# Mutating a minibinder against nicotinamide-nucleotide adenylyltransferase

The starting design was a 64-residue minibinder with three helices: MSKKTFAKKFYEAAQEILAENPEVDDETKEALKQAGESLRSGMSDSERAAAKVLMREMMKYFDD

Its target was nicotinamide-nucleotide adenylyltransferase from the TACK group: MDSDLSIGNIRRAVLIGRFQPFHLGHLSAVKEILSEFDEAIIVIGSSQFSHTFDNPFTAGERIEMIRLALAEDGQDLSRIITVTIPDIGEHPLWVARLKSMCPRFDVAYSNNPFVRLLLEEQNVKTREAQLYAREELNATKIRTLMAEGGDWRRYVPKSVGDYIEIIGGVDRVRIARGSATSVLLR

Modelled complex:
């Protein structure tokens, strides 16, 4: 009884990602989870990094983006749990850390097949989110568009786009990408 | 998970990643293919551990 408490019968799914930034594909995945489960645990990986091209936003900024987007979509934020996990150099410990930092959950969503394989080897049930089948929507393309002055806002929720501009995020991404050419600034 | 099942899943995962990430360089593509073939042909525990290290490296190229 104590290892599988049926009190409340709360069903939870995990969504694993870096959310750099949180985009429409991520929003669709959270909505898919909330359509089937009582609560969603959003696990923010690489939480210790910021101000680089690959990881421009802090964990706190990524949490803000998630909450703004879900509130804008009309979701009940009391159903959302956020957990941050820093990169850990020993990959066998990564799944153990995930299990340790999260409340009990029934399934983990990832559209990265290596993430799913690592989880399944440690007896975590996995699924894919359907929206990730839209192959053009990914965070690297969004960050590249930010750096190049392209139309990145079409790929993120309006509230996330507004937030990124308010915090100076576009300039942050552009500067981070171009830092190798900073010879001109000497 | 059995070695045969792991090898099959690893190979399928590698193919999916490469199809979705065409920018992965040729050296990395070849390493993924060789690791999958080694697993399929009945590899040792140390070779399985090396495949897991490669998987961790590839996680840094995955954009979720």
């Amino acid at each position: 009884m104590d290892s599988d408490l049926s009190i409340g019968n709360i069903r939870r799914a995990v969504l694993i990602g870096r959310f750099q930034p949180f985009h429409l594909g991520h929003l669709s995945a959270v909505k898919e989870i909330l359509s089937e489960f009582d609560e969603a645990i959003i696990v923010i990986g690489s939480s210790q990094f910021s101000h680089t091209f690959d990881n421009p936003f802090t964990a706190g900024e990524r949490i803000e983006m998630i909450r703004l987007a879900l509130a804008e979509d009309g979701q009940d934020l009391s159903r959302i749990i956020t957990v941050t996990i820093p990169d850990i150099g020993e990959h066998p410990l990564w799944v153990a850390r995930l299990k340790s930092m999260c409340p009990r959950f029934d399934v983990a969503y990832s559209n990265n097949p290596f993430v799913r394989l690592l989880l399944e080897e440690q007896n975590v049930k996995t699924r894919e989110a359907q929206l990730y089948a839209r192959e053009e929507l990914n965070a690297t393309k969004i960050r590249t568009l930010m750096a190049e002055g392209g139309d990145w806002r079409r790929y993120v929720p309006k509230s996330v786009g507004d937030y990124i501009e308010i915090i100076g995020g576009v300039d942050r991404v552009r500067i981070a990408r171009g830092s190798a050419t900073s010879v001109l600034l000497r | 998970m059995s070695k045969k099942t792991f090898a099959k899943k690893f190979y399928e995962a590698a193919q999916e990643i490469l199809a979705e990430n065409p920018e992965v360089d040729d050296e990395t593509k070849e390493a993924l293919k060789q690791a999958g073939e080694s697993l399929r042909s009945g590899m040792s525990d140390s070779e399985r551990a090396a495949a897991k290290v490669l998987m961790r490296e590839m996680m840094k190229y995955f954009d979720d």

Binder helices 1 and 3 lay against a hydrophobic patch formed by target P113, F114, L117 and L118. Around it, binder K9 formed a salt bridge with target E120, binder E16 with target R116, and binder R48 and K52 with target E121. In the binder's tail, D63 paired with target R18.

All structures and binding outcomes here are predictions, with no experimental measurements behind them. Mutations always refer to the binder, and each set was made on the working design, the best one up to that point.

1. A13V and M59W enlarged an alanine resting against target P113 and F114 and a methionine touching target H91 and L118. The predicted call was greatly reduced binding. No reliable pose emerged, so crowding by either larger side chain was only a possible explanation. The starting sequence remained the working design.

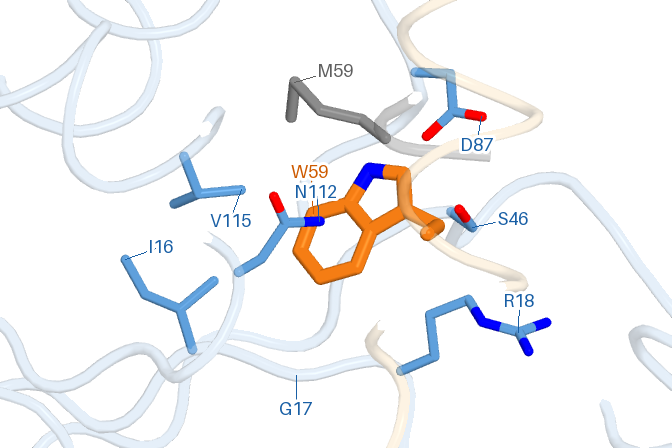
M59W near target R18, N112 and V115, with the old side chain gray, the new one orange and target residues blue. Dashes in these pictures mark polar contacts in a single prediction; only those that persist from model to model count as bonds in the text.

2. F6M, K52Y and R56N came together. Binder F6 had touched target L117 and E121, K52 had paired with target E121, and R56 had met target H91 and the G89 backbone. The computed call: far worse. The binder could not be placed with confidence, though losing the lysine's salt bridge may have contributed. The mutations were dropped.

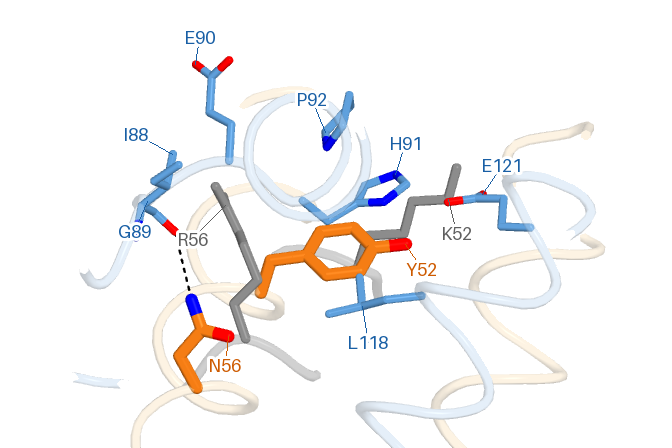
R56N and K52Y near target G89, H91 and E121.

3. F10M replaced a ring lying on target F114 and L117, and D64S changed a terminal residue that only grazed target R18, H23, Y132 and A139. The short version: likely worse binding. The pose was uncertain, leaving no contacts to explain the decline, and neither mutation was kept.

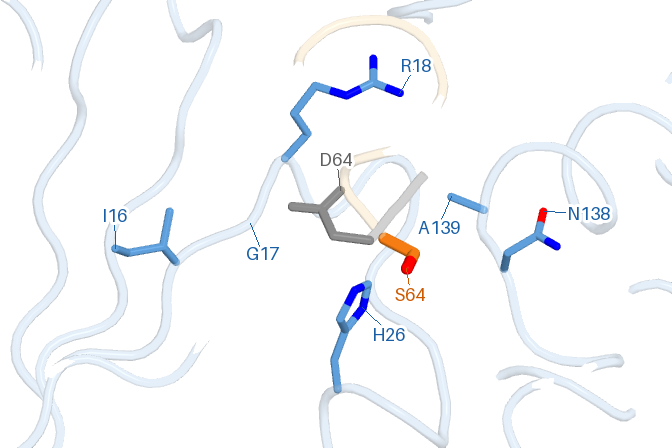
D64S near target R18, H26 and A139.

4. A14T changed a residue at the edge of target F114, while R56Y replaced the arginine that touched target H91 and hydrogen-bonded to the G89 backbone. On evaluation, the prediction was strongly favorable. Binder Y56 lay against target H91 and W94, and R48 and K52 gained packing nearby. T14 still hardly reached the target, so aromatic packing was the likelier cause, although it was not isolated. This became the working design.

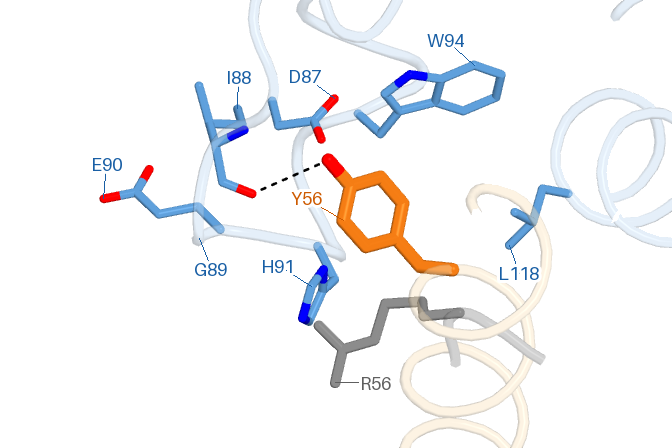
R56Y beside target G89, H91 and W94.

5. V53A, K60L and D63T altered, respectively, a contact with target H91, a faint one with target R18, and salt bridges to target R18 and R143. The set was predicted to enhance binding. Binder A53 still touched target H91, and L60 reached target D87. T63 sat on target G17 and hydrogen-bonded to target N112 and, through its backbone, R18. Binder M58 and D64 also gained backbone hydrogen bonds, suggesting that a better-seated tail outweighed the lost charge pairing. All three mutations were carried forward.

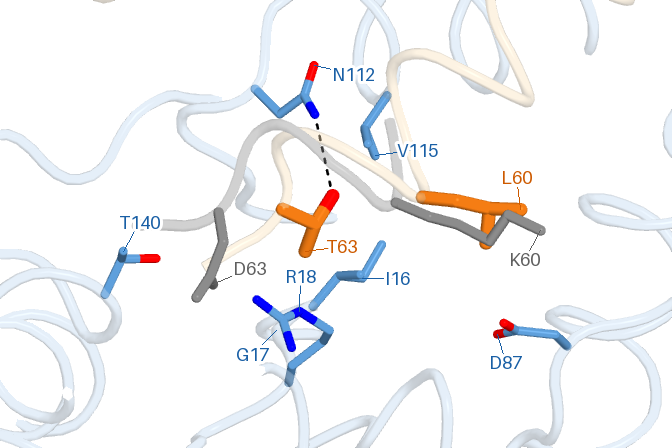
D63T and K60L beside target G17, R18, D87 and N112.

6. E20Q and S46E changed residues with no lasting target contact. The modelled call: essentially no difference. Binder Q20 hydrogen-bonded to the backbone of target N111, while E46 made no stable contact. The new bond may have been worth little, or been offset by S46E. The working design was unchanged.

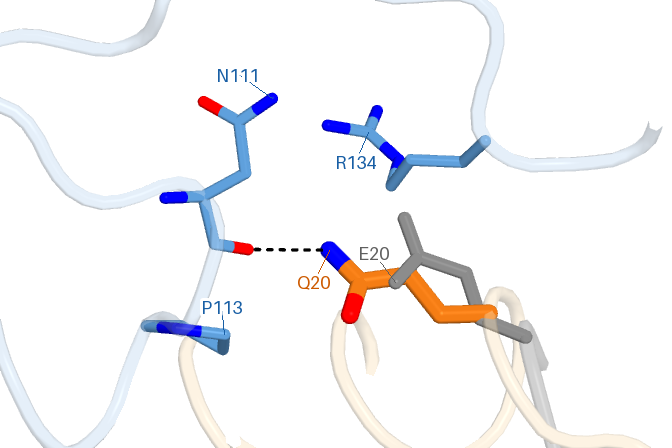
E20Q near target N111, P113 and R134.

7. E20Q returned with M55A and F62Y. Binder E20 had no stable partner, M55 lay on target F114, L117 and L118, and F62 by now only brushed target N112. In short: likely better binding. Q20 again bonded to the target N111 backbone, A55 kept target F114 and L118, and Y62 remained peripheral. The smaller alanine may have let helix 3 settle more comfortably, but no single mutation could be credited. All three entered the working design.

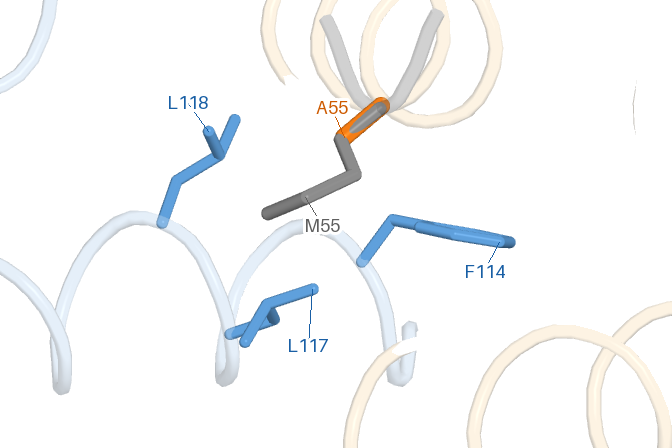
M55A facing target F114, L117 and L118.

8. A13I, M59I and T63D changed the alanine on target P113 and F114, the methionine now on target W94, V115 and L118, and the threonine at target G17, R18 and N112. Their predicted effect was strongly unfavorable. Binder I13 added target L117, I59 touched only target F114 and V115, and D63 made little contact. Binder E16 also lost its salt bridge to target R116, perhaps because added bulk displaced helix 1. The set was discarded.

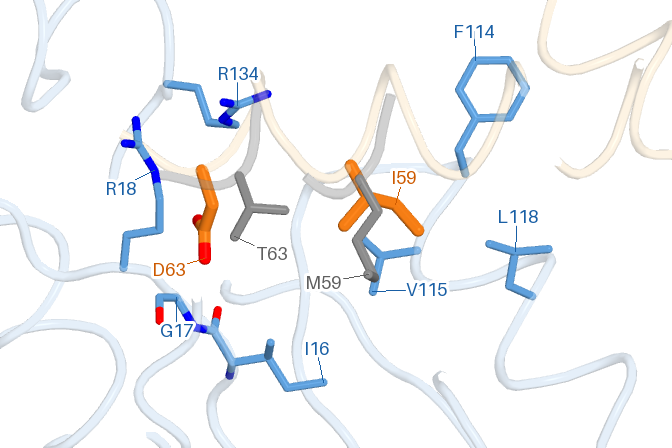
T63D and M59I near target G17, R18, F114 and V115.

9. T14S and Y62S changed residues skimming target F114 and N112, respectively. With them, E16V replaced a glutamate that touched target P113 and paired with target R116, close to the like-charged target E128. The predicted call was reduced binding. Binder S14 stayed marginal and S62 bonded to target N112, but V16 kept only the packing, and Q20 and M58 lost their hydrogen bonds. These polar losses plausibly outweighed the gain, and the working design stood.

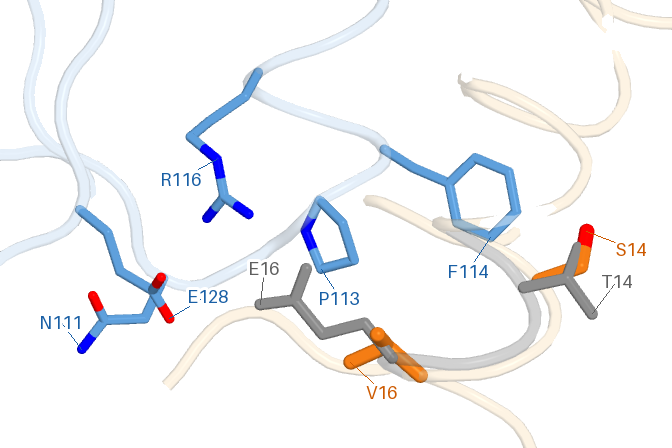
E16V and T14S near target P113, F114, R116 and E128.

10. A13V, M58Q and T63D were combined. Binder A13 had touched target P113 and F114, M58 had met target N112 and F114, and T63 had bonded to target R18 and N112. The computed call: far worse. V13 and Q58 retained their packing, and D63 gained salt bridges to target R18 and R143 and hydrogen bonds to target T140. However, binder Q20 and D64 lost bonds to the target backbone, and M59 left target L118. The new charge pairs may have come at the expense of overall fit. Nothing was kept.

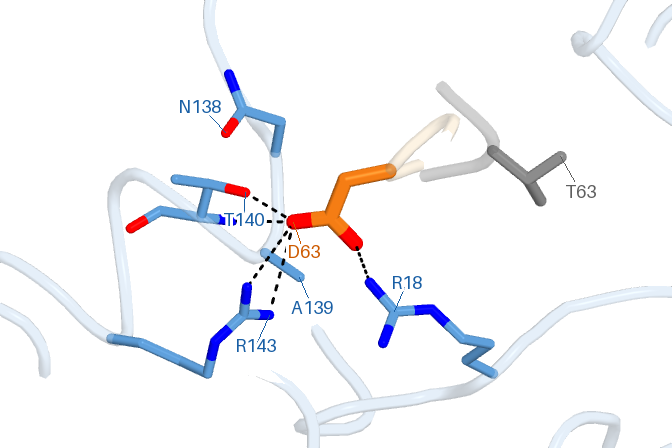
T63D near target R18, T140 and R143, with the old binder laid onto the new pose.

11. F10A, T14D and Y56K replaced the ring on target F114 and L117, a threonine grazing target F114, and the tyrosine now nestled against target I88, H91 and W94. The short version: likely much worse binding. No dependable pose was found. Stripping out aromatic rings while adding charge beside a hydrophobic patch was a plausible cause, and the design was set aside.

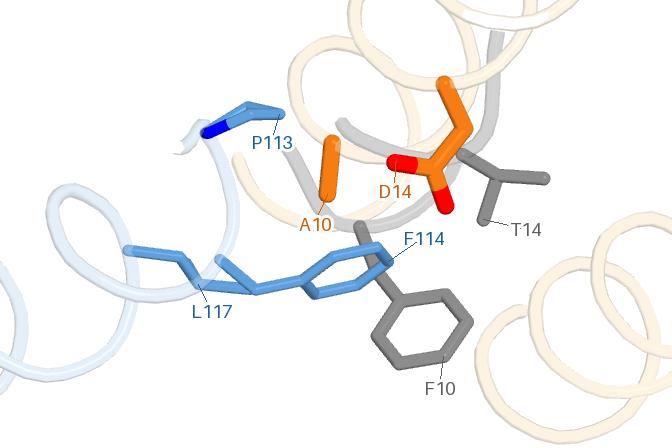
T14D and F10A near target P113, F114 and L117, with the variant laid onto the earlier design's pose.

12. E16K reversed the charge paired with target R116, and Y56E replaced the ring at target I88, H91 and W94. The pair was evaluated as unfavorable for predicted binding. Binder K16 still touched target P113 but faced the positive target R116, while E56 touched only target L118. Repulsion and lost aromatic packing could each have contributed. Neither mutation was retained.

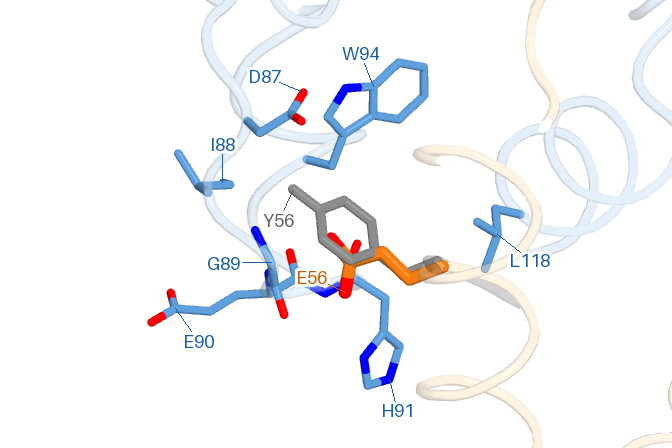
Y56E near target I88, H91, W94 and L118.

13. M58L and T63D changed the methionine at target N112 and F114 and the threonine at target G17, R18 and N112. They were predicted to reduce binding. Binder L58 preserved the methionine's contacts, but D63 kept only target G17. Binder D64 lost its backbone bonds to target R18 and F19 while gaining one to target H23. This pointed toward a disturbed tail, without excluding a cost from the leucine. The working design stayed.

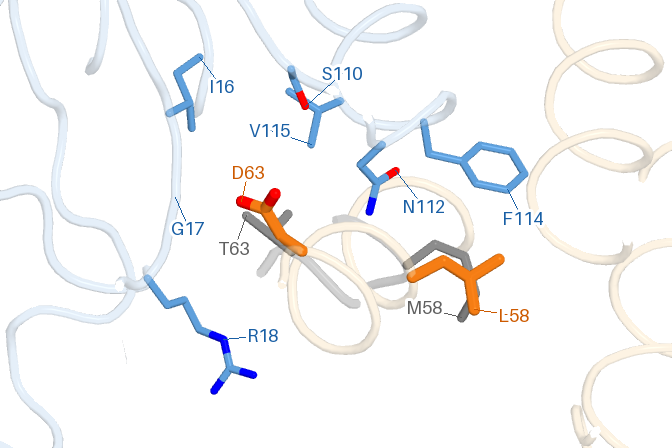
T63D and M58L near target G17, R18, N112 and F114.

14. A13K, E16Q and M58I altered, in turn, packing against target P113 and F114, the salt bridge to target R116, and contacts with target N112 and F114. The modelled call: far worse. The binder's placement was unresolved. A long, charged lysine may have fitted poorly in the alanine's space, though the other mutations could also have mattered. All were dropped.

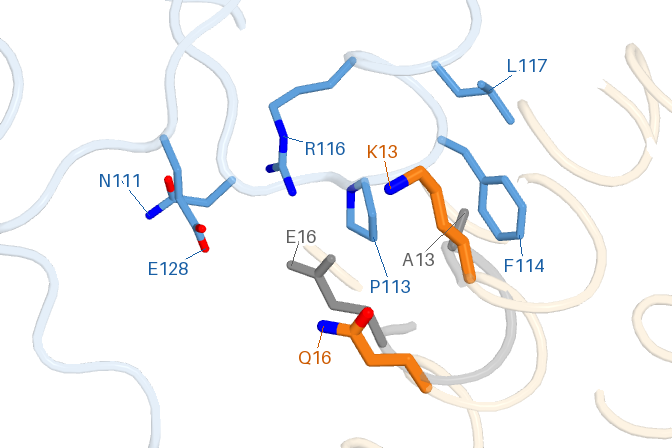
A13K and E16Q near target P113, F114 and R116.

15. I17L changed a residue on target P113 and F114, S38D one without a stable contact, and Y56H the tyrosine at target I88, H91 and W94. In short: likely no real change in binding. Binder L17 kept the same partners, D38 stayed unengaged, and H56 held target H91 and W94 without I88. A smaller aromatic ring appeared able to do much of the tyrosine's job, but the working design was not replaced.

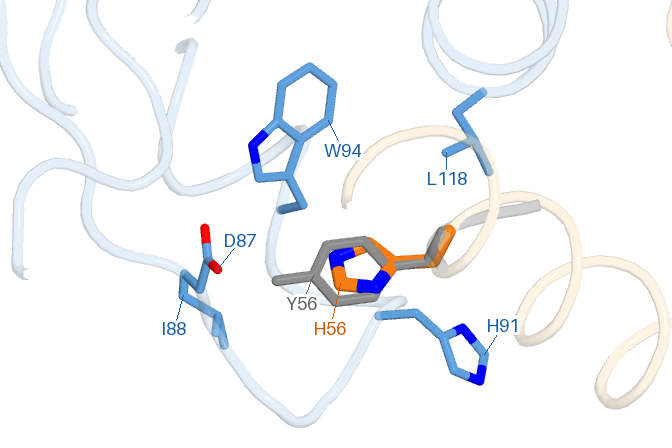
Y56H beside target I88, H91 and W94.

16. K9N and K52H replaced the lysines paired with target E120 and E121. D64F replaced the terminal aspartate, which by now hydrogen-bonded to target R18, F19, H23, H26 and A139. The computed effect on binding was unfavorable. Binder N9 kept only target L117, and H52 hydrogen-bonded to target H91 and E121. F64 lay against target L15, H23, G25 and H26, but most of the tail's hydrogen bonds disappeared. The new contacts apparently did not repay the lost salt bridges and bonds, and the set was rejected.

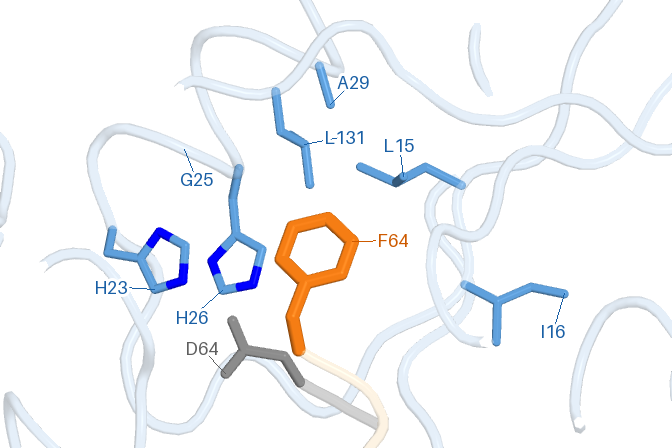
D64F near target L15, H23, G25 and H26.

17. Y56L removed the ring at target I88, H91 and W94, and D64E lengthened the aspartate bonded to target R18, F19, H23, H26 and A139. The predicted call was greatly reduced binding. Binder L56 touched target H91, W94 and L118, while E64 lost the bonds to target R18, F19 and H23. Binder M59 also left target L118. Shape seemed to matter even with hydrophobicity and charge preserved, though the two effects could not be separated. Neither mutation was kept.

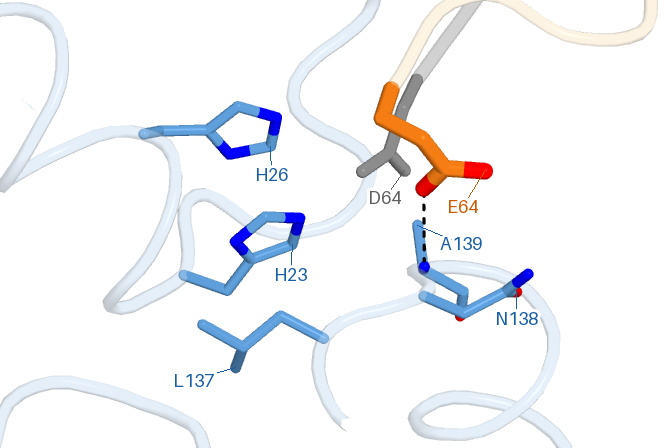
D64E near target H23, H26, N138 and A139.

The best overall was design 7, carrying A14T, E20Q, V53A, M55A, R56Y, K60L, F62Y and D63T. Its interface was modelled with confidence, and it was predicted to bind far better than the start. Its sequence was: MSKKTFAKKFYEATQEILAQNPEVDDETKEALKQAGESLRSGMSDSERAAAKALAYEMMLYYTD

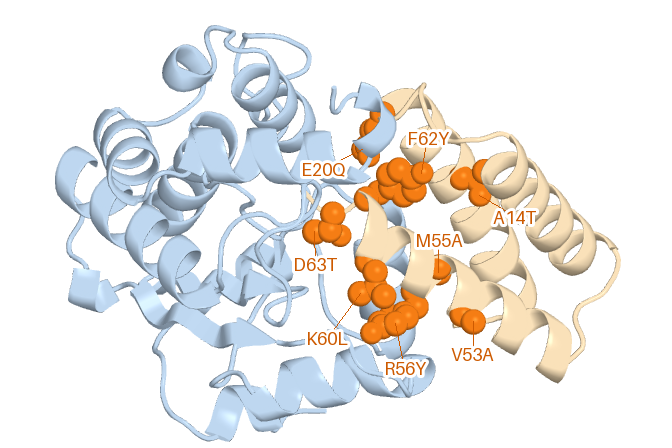
The final complex, with the target pale blue, the binder pale orange and side chains that differ from the start shown as orange spheres.

The predictions favored a close hydrophobic fit over target P113, F114, L117 and L118, supplied by binder F6, F10, A13, I17, L32, A55, M58 and M59. Every design that enlarged A13 or replaced F10 fared worse, although each carried other mutations too. Leucine appeared acceptable at position 17. At position 56, an aromatic ring against target H91 and W94 was favored, either tyrosine or histidine.

Around that patch, the favored designs kept complementary charges: binder E16 opposite target R116, and binder K9, R48 and K52 opposite target E120 and E121. They also held the tail by hydrogen bonds, with a small, neutral threonine at 63 beside target R18 and N112, and a short aspartate at 64 reaching target H23 and A139. The predictions argued against bulk at 13, losing the acid at 16, a nonaromatic residue at 56, restoring aspartate at 63, or enlarging residue 64, all as inferences from combined mutations. A new salt bridge or hydrogen bond did not by itself ensure better predicted binding, especially where existing contacts were lost.